The target was a DUF4258 domain-containing protein from Methanospirillum.

Target sequence: MTFAPEINQTSTHSGTGSTLELTEDKILKTFERIHILVDTRSIIFSAHARTRMFERGISSEDILPILSKGEIIETYDDDTPCPSFLMLGYIHDSVLHIVIAVCEDHIKIVTVYHPDNRWINDKMRR

Starting nanobody, numbered sequentially along the chain: DVQLQESGGGSVQAGGSLTLSCTASGLGIRLQAMGWYRQAPGKERELIATINFLRLAWYKDSVQGRFIITRDNTGDNTKSTVTLQMNRLKPEDTAVYYCNTGPFLGRPETWGQGTRVTVSS

Co-folded model of the target and the binder:
């Protein structure tokens, strides 16, 4: 995947949600952009995400449905270079968290993991 | 803040159908995913279906093909209603069913009061 050659490899994710009040319109536009970018396969996997996916036997085909059917449970508007989101989704009965950065012309998969007991119902931080 | 109003439930013979409904109210509620959990006697509560703001659904394997979740966002933009159509019910579907949404935009998870479904042999 080479459609975003100028992406800053130092995209950061704080691991702690820095929630800004987001308008309904902004969130709707974010979901619409995600849908478009998935449909055009405008998706880049970070080196970190690829390593985690390999370690856990997770394929890119497993990720795509979650980007479409999943839910955003946290937002990280302060992340650079693009705002990031924590998505929750499922492979069969297995739950995944995926951190994505949503840029104008691509999605970067930042990391992928199975939530552990630091999360209530896989959704709320303890 | 989010309010959830559940309805439906009841008793039915195996092979029958029931429909559960949940109306969520709140600012930005249409953007939140909504879902159904159930808790059978003596068991942990389990997630069985979700639906996101685009009306795209996920189902737990044990209900896939039998349960249909749908979502209506028309009308008042502070409300969203999800419906769970439960078909070909089995005794093992007997449980209390809970509507759930969130967390979202700083709001915590919100749970309905629960609706009992009993499926007799």
């Amino acid at each position: 995947m080479t459609f975003a050659p100028e992406i800053n490899q130092t995209s950061t994710h704080s691991g702690t949600g820095s929630t800004l009040e987001l308008t309904e319109d902004k969130i709707l536009k974010t979901f619409e952009r995600i849908h478009i970018l998935v449909d055009t396969r405008s998706i880049i996997f970070s080196a970190h995400a690829r390593t985690r996916m390999f370690e856990r036997g997770i394929s890119s085909e497993d990720i795509l449905p979650i980007l479409s059917k999943g839910e955003i449970i946290e937002t990280y508007d302060d992340d650079t270079p693009c705002p990031s989101f924590l998505m929750l989704g499922y492979i069969h009965d297995s739950v995944l968290h995926i951190v994505i950065a949503v840029c104008e012309d691509h999605i970067k998969i930042v990391t992928v993991y199975h939530p552990d007991n630091r999360w209530i119902n896989d959704k709320m931080r303890r | 803040d989010v309010q959830l109003q559940e309805s439906g439930g009841g008793s039915v013979q195996a092979g029958g159908s029931l429909t559960l409904s949940c109306t969520a109210s709140g600012l930005g509620i249409r953007l939140q995913a909504m879902g159904w959990y159930r808790q059978a006697p003596g068991k942990e509560r389990e997630l069985i279906a979700t639906i996101n703001f685009l009306r795209l659904a996920w189902y737990k394997d044990s209900v896939q093909g039998r349960f249909i979740i749908t979502r209506d966002n028309t009308g008042d933009n502070t409300k969203s209603t999800v419906t769970l159509q439960m078909n070909r019910l089995k005794p093992e579907d007997t449980a209390v069913y809970y509507c759930n949404t969130g967390p979202f935009l700083g709001r915590p998870e919100t749970w309905g009061q629960g609706t009992r479904v009993t499926v007799s042999s």

All structures were predicted, and every change in binding reflects a computational model's assessment of those interfaces rather than a measurement.

## Step 1: Position 57

The CDR2 mutation A57I caused a large predicted loss of binding. The alanine had only grazed target K69, and the variant could not be placed reliably on the target. A bulky, branched side chain may have disturbed the neighbouring binder residues L56 and W58, both of which made contacts.

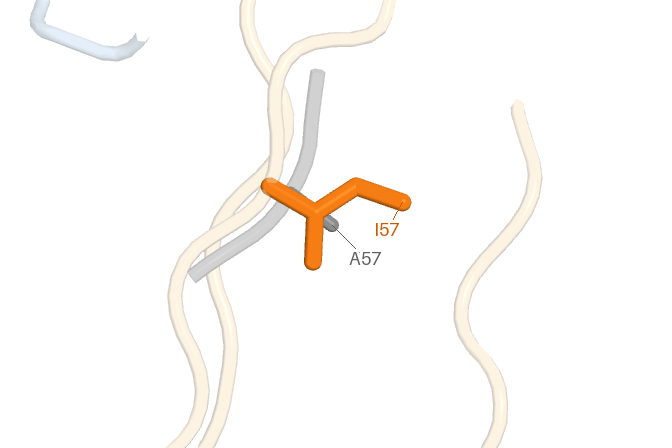
A57I laid onto the parent's pose, with the old side chain gray and the new one orange; target residues, blue in these close-ups, are too distant to be drawn here. In every panel, a dashed line is a polar contact in that particular model; the description keeps to bonds found in a majority of the models.

## Step 2: Position 103

With P103E in CDR3, predicted affinity was far lower. The proline had rested against target K123 and M124, whereas the glutamate variant had no dependable binding mode. Although glutamate might in principle pair with the lysine, the proline's rigidity and nonpolar ring appeared to matter more.

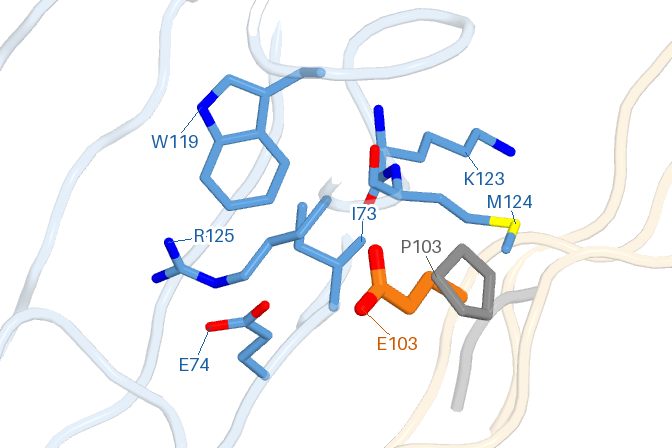
P103E laid onto the parent's pose, with target I73, K123 and M124 among the residues drawn.

## Step 3: Position 56

L56T, in CDR2, made the nanobody much less likely to bind, by the model. Leucine had lain against target S68 and K69, and without it the placement became uncertain. The shorter, more polar threonine probably could not cover the same surface, such as the hydrocarbon stretch of the lysine side chain.

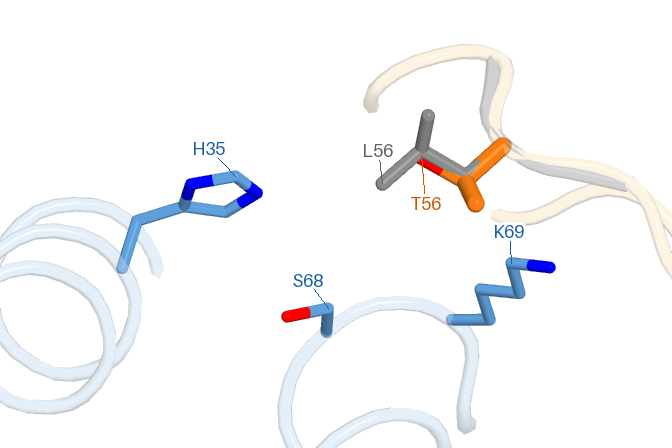
L56T laid onto the parent's pose, beside target H35, S68 and K69.

## Step 4: Positions 106 and 108

Predicted binding was greatly reduced by the CDR3 pair G106V/P108D. The glycine had made no consistent contact, while the proline had touched target M124. No reliable complex emerged. Aspartate is a poor partner for methionine, and valine restricts a backbone that glycine leaves flexible, so either could have contributed.

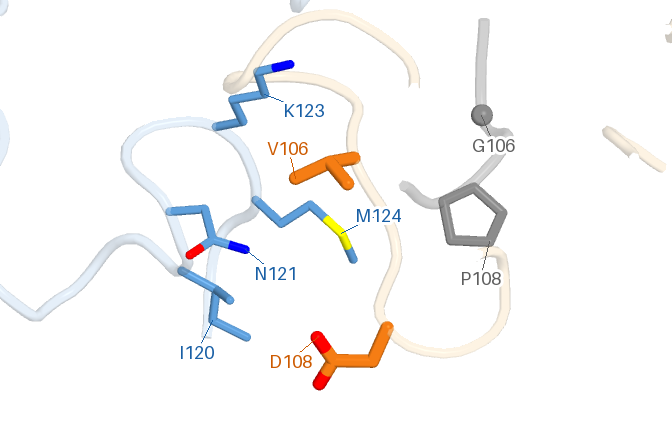
G106V/P108D laid onto the parent's pose, near target I120, N121, K123 and M124.

## Step 5: Positions 54 and 57

L54E/A57F, both in CDR2, gave a large predicted loss. The leucine had leaned on H35 in a target helix, the alanine had brushed target K69, and the variant had no well-defined pose. Added bulk at position 57 would fit step 1, although exchanging a nonpolar contact for a charge at 54 might also have been costly.

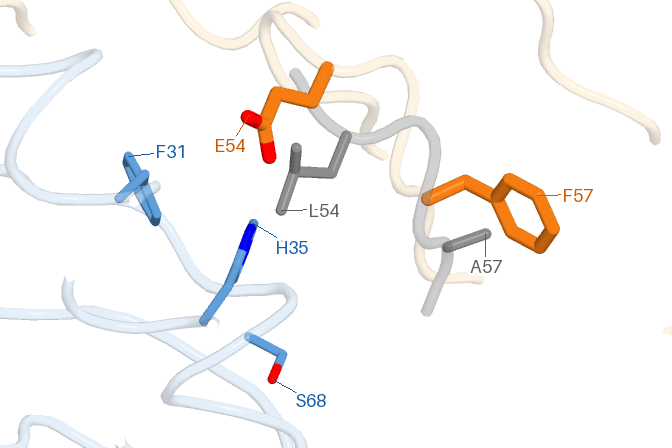
L54E/A57F with target F31, H35 and S68.

## Step 6: Positions 28 and 31

Predicted affinity fell sharply with G28H/L31Y in CDR1. Binder G28 had scarcely reached target E24, but binder L31 had nestled against the target's helical E24, I27 and L28. The model could not settle on a placement for the variant. Tyrosine may have been too large for the leucine's site, though the histidine's effect could not be separated.

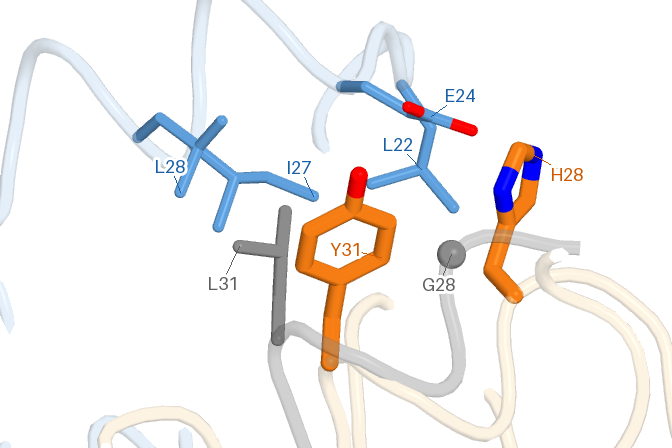
G28H/L31Y with target L22, E24, I27 and L28.

## Step 7: Position 104

The CDR3 mutation F104L produced a predicted gain. Phenylalanine had contacted target I27, whereas leucine met I72 on a target strand. Hydrogen bonds to target K123 from binder N100 and the backbone of binder G102 disappeared, so the contacts alone did not explain the gain. The smaller hydrophobic side chain may have let the loop sit more comfortably. This variant became the parent sequence.

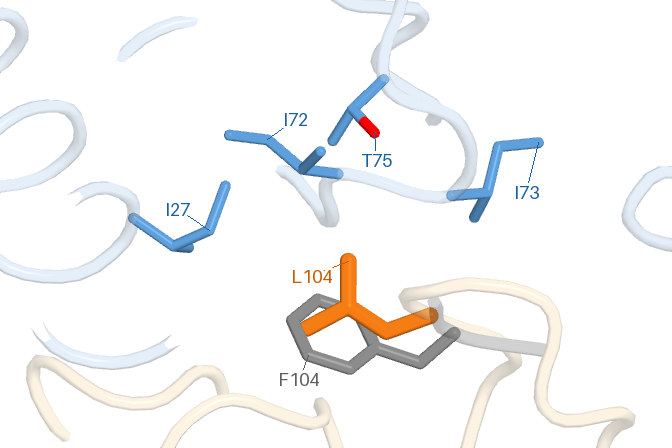
F104L with target I27, I72, I73 and T75.

## Step 8: Position 53

F53R, in CDR2, left the nanobody far less likely to bind, by the model. Phenylalanine had covered the hydrophobic target residues L28 and F31, and the arginine variant found no convincing pose. A charged group was probably ill suited to this nonpolar patch.

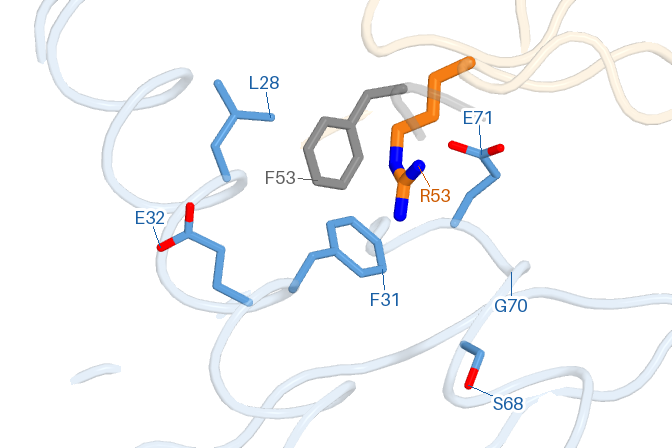
F53R with target residues including L28, F31 and E32.

## Step 9: Positions 55 and 107

A large predicted loss followed R55G/R107G. R55 in CDR2 had lacked a persistent contact, and R107 in CDR3 had only skimmed target L20, yet the variant could not be positioned reliably. These sparse contacts did not explain the result. Two new glycines may have loosened the loops, or the loss of two positive charges may have mattered.

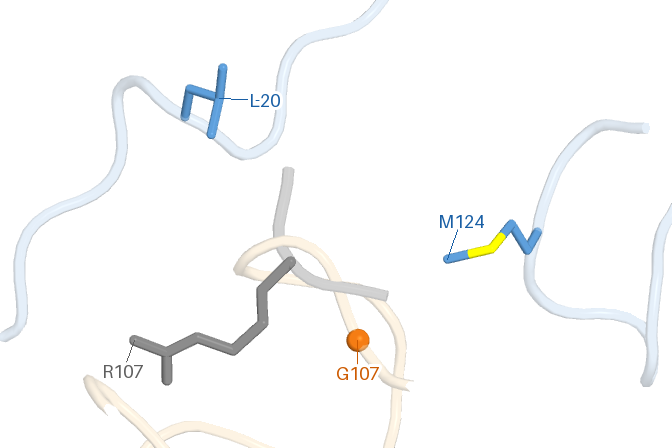
R107G with target L20 and M124.

## Step 10: Positions 28 and 53

Predicted affinity was higher with G28L/F53P. In CDR1, leucine reached target L20, where glycine had only grazed target E24. In CDR2, proline kept the phenylalanine's contact with target F31 but gave up target L28. Binder L54 also gained contacts with target F31 and E32, while binder P108 lost target M124.

Unlike arginine, proline kept position 53 nonpolar, and it may have helped seat its neighbour against the helix. Neither mutation was tested alone, and both joined F104L in the parent sequence.

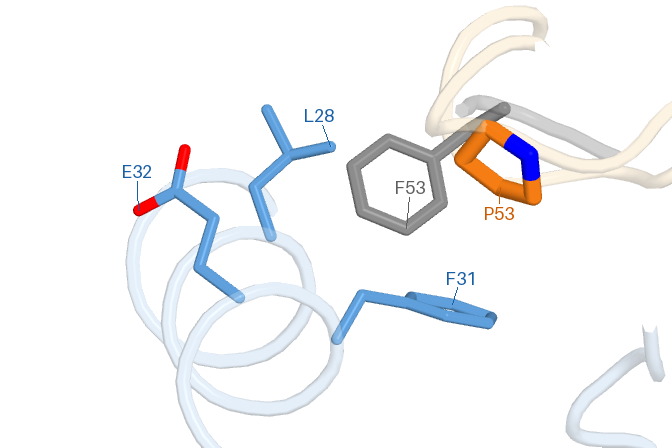
F53P with target L28, F31 and E32.

## Step 11: Position 33

A33N in CDR1 improved predicted binding. Alanine had simply touched E71 on a target strand; asparagine kept that contact and added a hydrogen bond to it. Binder R30 also formed a salt bridge with target E24. The gain plausibly came from offering the glutamate a compact hydrogen-bond donor, perhaps helped by the new ion pair. A33N was carried forward.

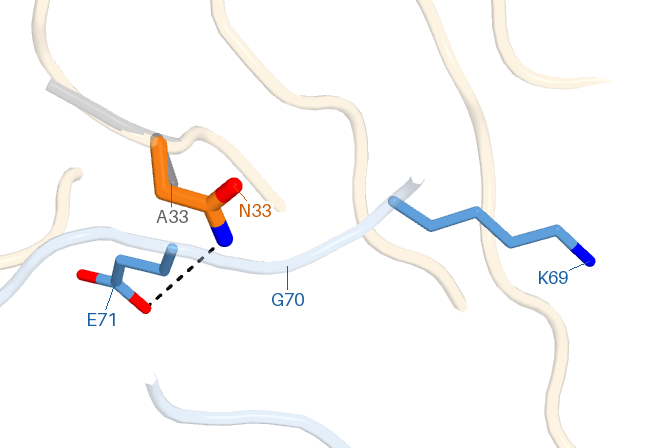
A33N with target K69, G70 and E71.

## Step 12: Positions 56 and 103

With L56G/P103G, predicted affinity was much lower. Binder L56 had lain against target S68 and K69, and binder P103 against target I73, K123 and M124; the glycines retained only faint contacts. Binder L54 lost target H35, binder L105 lost target I27, and binder D61 came near the like-charged target D93.

New hydrogen bonds, from binder W58 to the backbone of target H92 and between the backbones of binder L105 and target I73, did not compensate. Together with steps 2 and 3, this suggested that nonpolar bulk mattered at both positions.

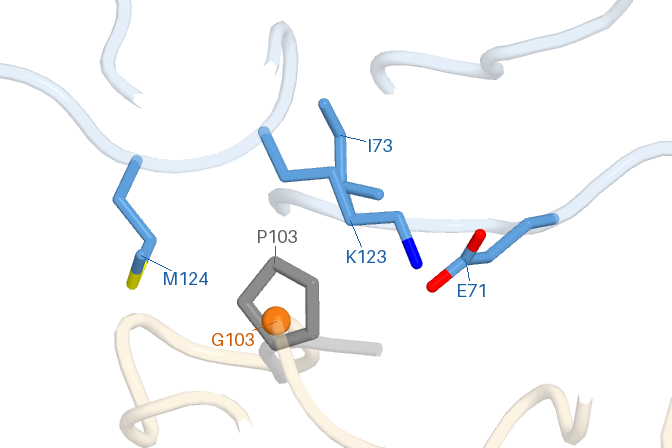
P103G with target E71, I73, K123 and M124.

## Step 13: Position 106

Predicted binding was essentially unchanged by G106H in CDR3. Neither glycine nor histidine made a lasting contact. Elsewhere, binder L27 gained target L20 and binder E109 lost some contact with target N121. Position 106 therefore did not appear to require glycine, but the parent sequence was kept.

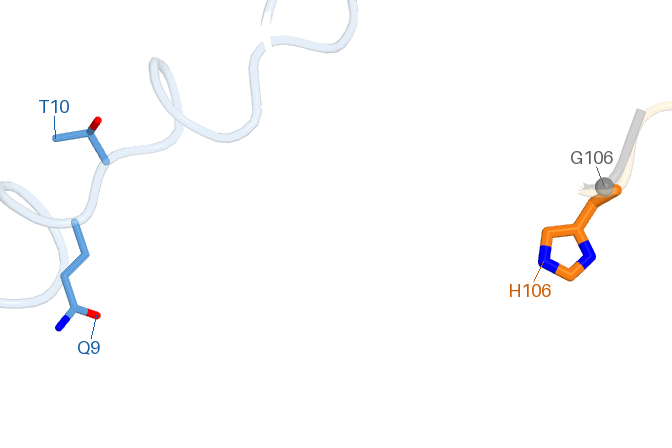
G106H with target Q9 and T10.

## Step 14: Positions 52 and 102

N52K/G102S brought a large predicted loss, with no trustworthy pose. N52 in CDR2 had hydrogen-bonded to the backbone of target S68, K69 and G70, whereas G102 in CDR3 had lightly touched target E71 and K123. A long lysine could hardly reproduce the asparagine's geometry and would bring positive charge near target K69. That seemed the likelier cause, though the serine could not be excluded.

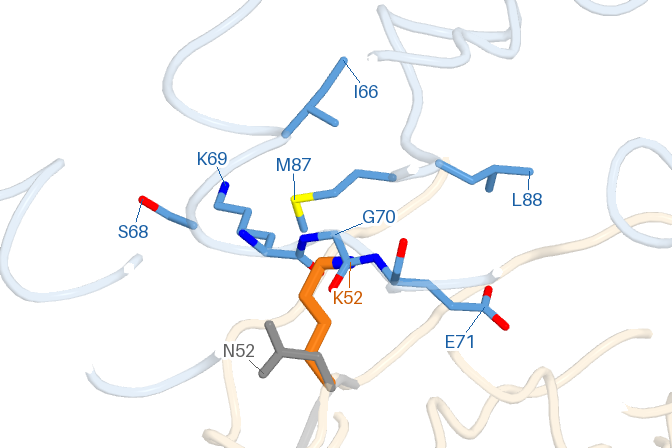
N52K laid onto the parent's pose, with target residues including S68, K69, G70 and E71.

## Step 15: Position 109

The CDR3 mutation E109Y reduced predicted binding. Glutamate had hydrogen-bonded to target N121 and touched target M124. Tyrosine contacted both, as well as target K123, but lacked the hydrogen bond. Although binder L27 gained target L20, three other interactions were lost: binder R30 with target E24, binder N52 with the backbone of target K69, and binder L105 with target I27. The ring may have shifted the interface, trading specific polar bonds for less useful surface contact.

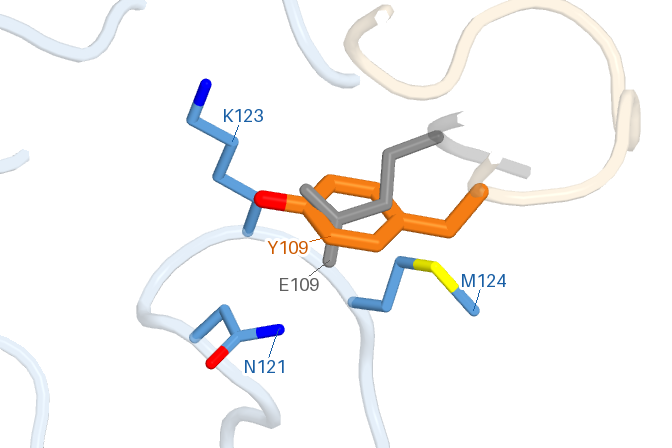
E109Y with target N121, K123 and M124.

## Step 16: Positions 33 and 107

By the model, N33K/R107Y was much less likely to bind. N33 in CDR1 had hydrogen-bonded to target E71, while R107 in CDR3 had no regular partner. The variant's placement was unresolved. Lysine complements glutamate in charge but may have been too long for this site. However, step 9 had also replaced R107 with a large predicted loss, so the cause remained open.

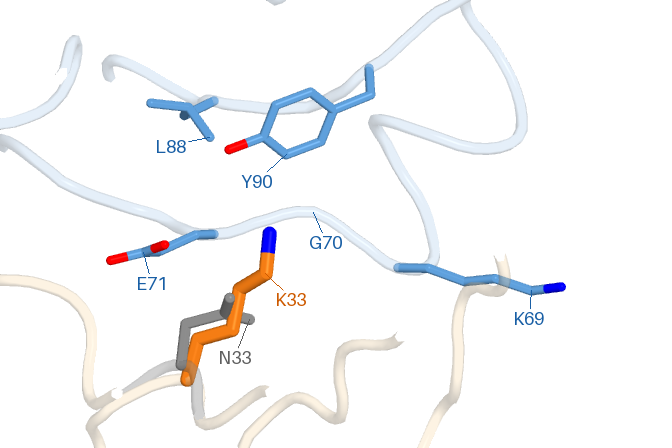
N33K with target K69, G70, E71, L88 and Y90.

## The resulting design and the target's preferences

The best design was that of step 11, carrying G28L/A33N/F53P/F104L. Its interface was modelled with confidence, and its predicted affinity was far higher than that of the starting nanobody.

Final sequence: DVQLQESGGGSVQAGGSLTLSCTASGLLIRLQNMGWYRQAPGKERELIATINPLRLAWYKDSVQGRFIITRDNTGDNTKSTVTLQMNRLKPEDTAVYYCNTGPLLGRPETWGQGTRVTVSS

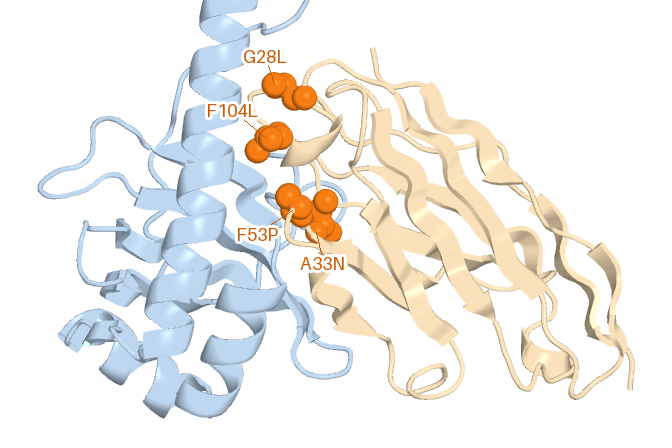
The final complex, with the target pale blue, the binder pale orange and the side chains that differ from the start as orange spheres.

The predictions favored nonpolar side chains along the target's helical surface from E24 to H35, supplied by binder L28, L31, P53, L54 and L105. They also favored leucine at binder position 56, against target S68 and K69, and proline at 103, against target I73, K123 and M124. Leucine was preferred to phenylalanine at 104, although it had no steady contact in the final model. Binder L47 and W58 covered target Y90 but were never varied.

The favored polar contacts came from short, well-placed side chains: binder N33 to target E71, binder N52 to the target backbone at S68 to G70, and binder E109 to target N121. Salt bridges from binder R30 to target E24 and binder K60 to target D93 accompanied them, as did a hydrogen bond from binder D61 to target H92.

The predictions argued against charge at binder positions 53 and 103, a smaller side chain at 56, added bulk at 57 and tyrosine at 109. More tentatively, because these were tested only in pairs, they disfavored tyrosine at 31, lysine at 33 or 52, acidic residues at 54 or 108, and replacement of R107.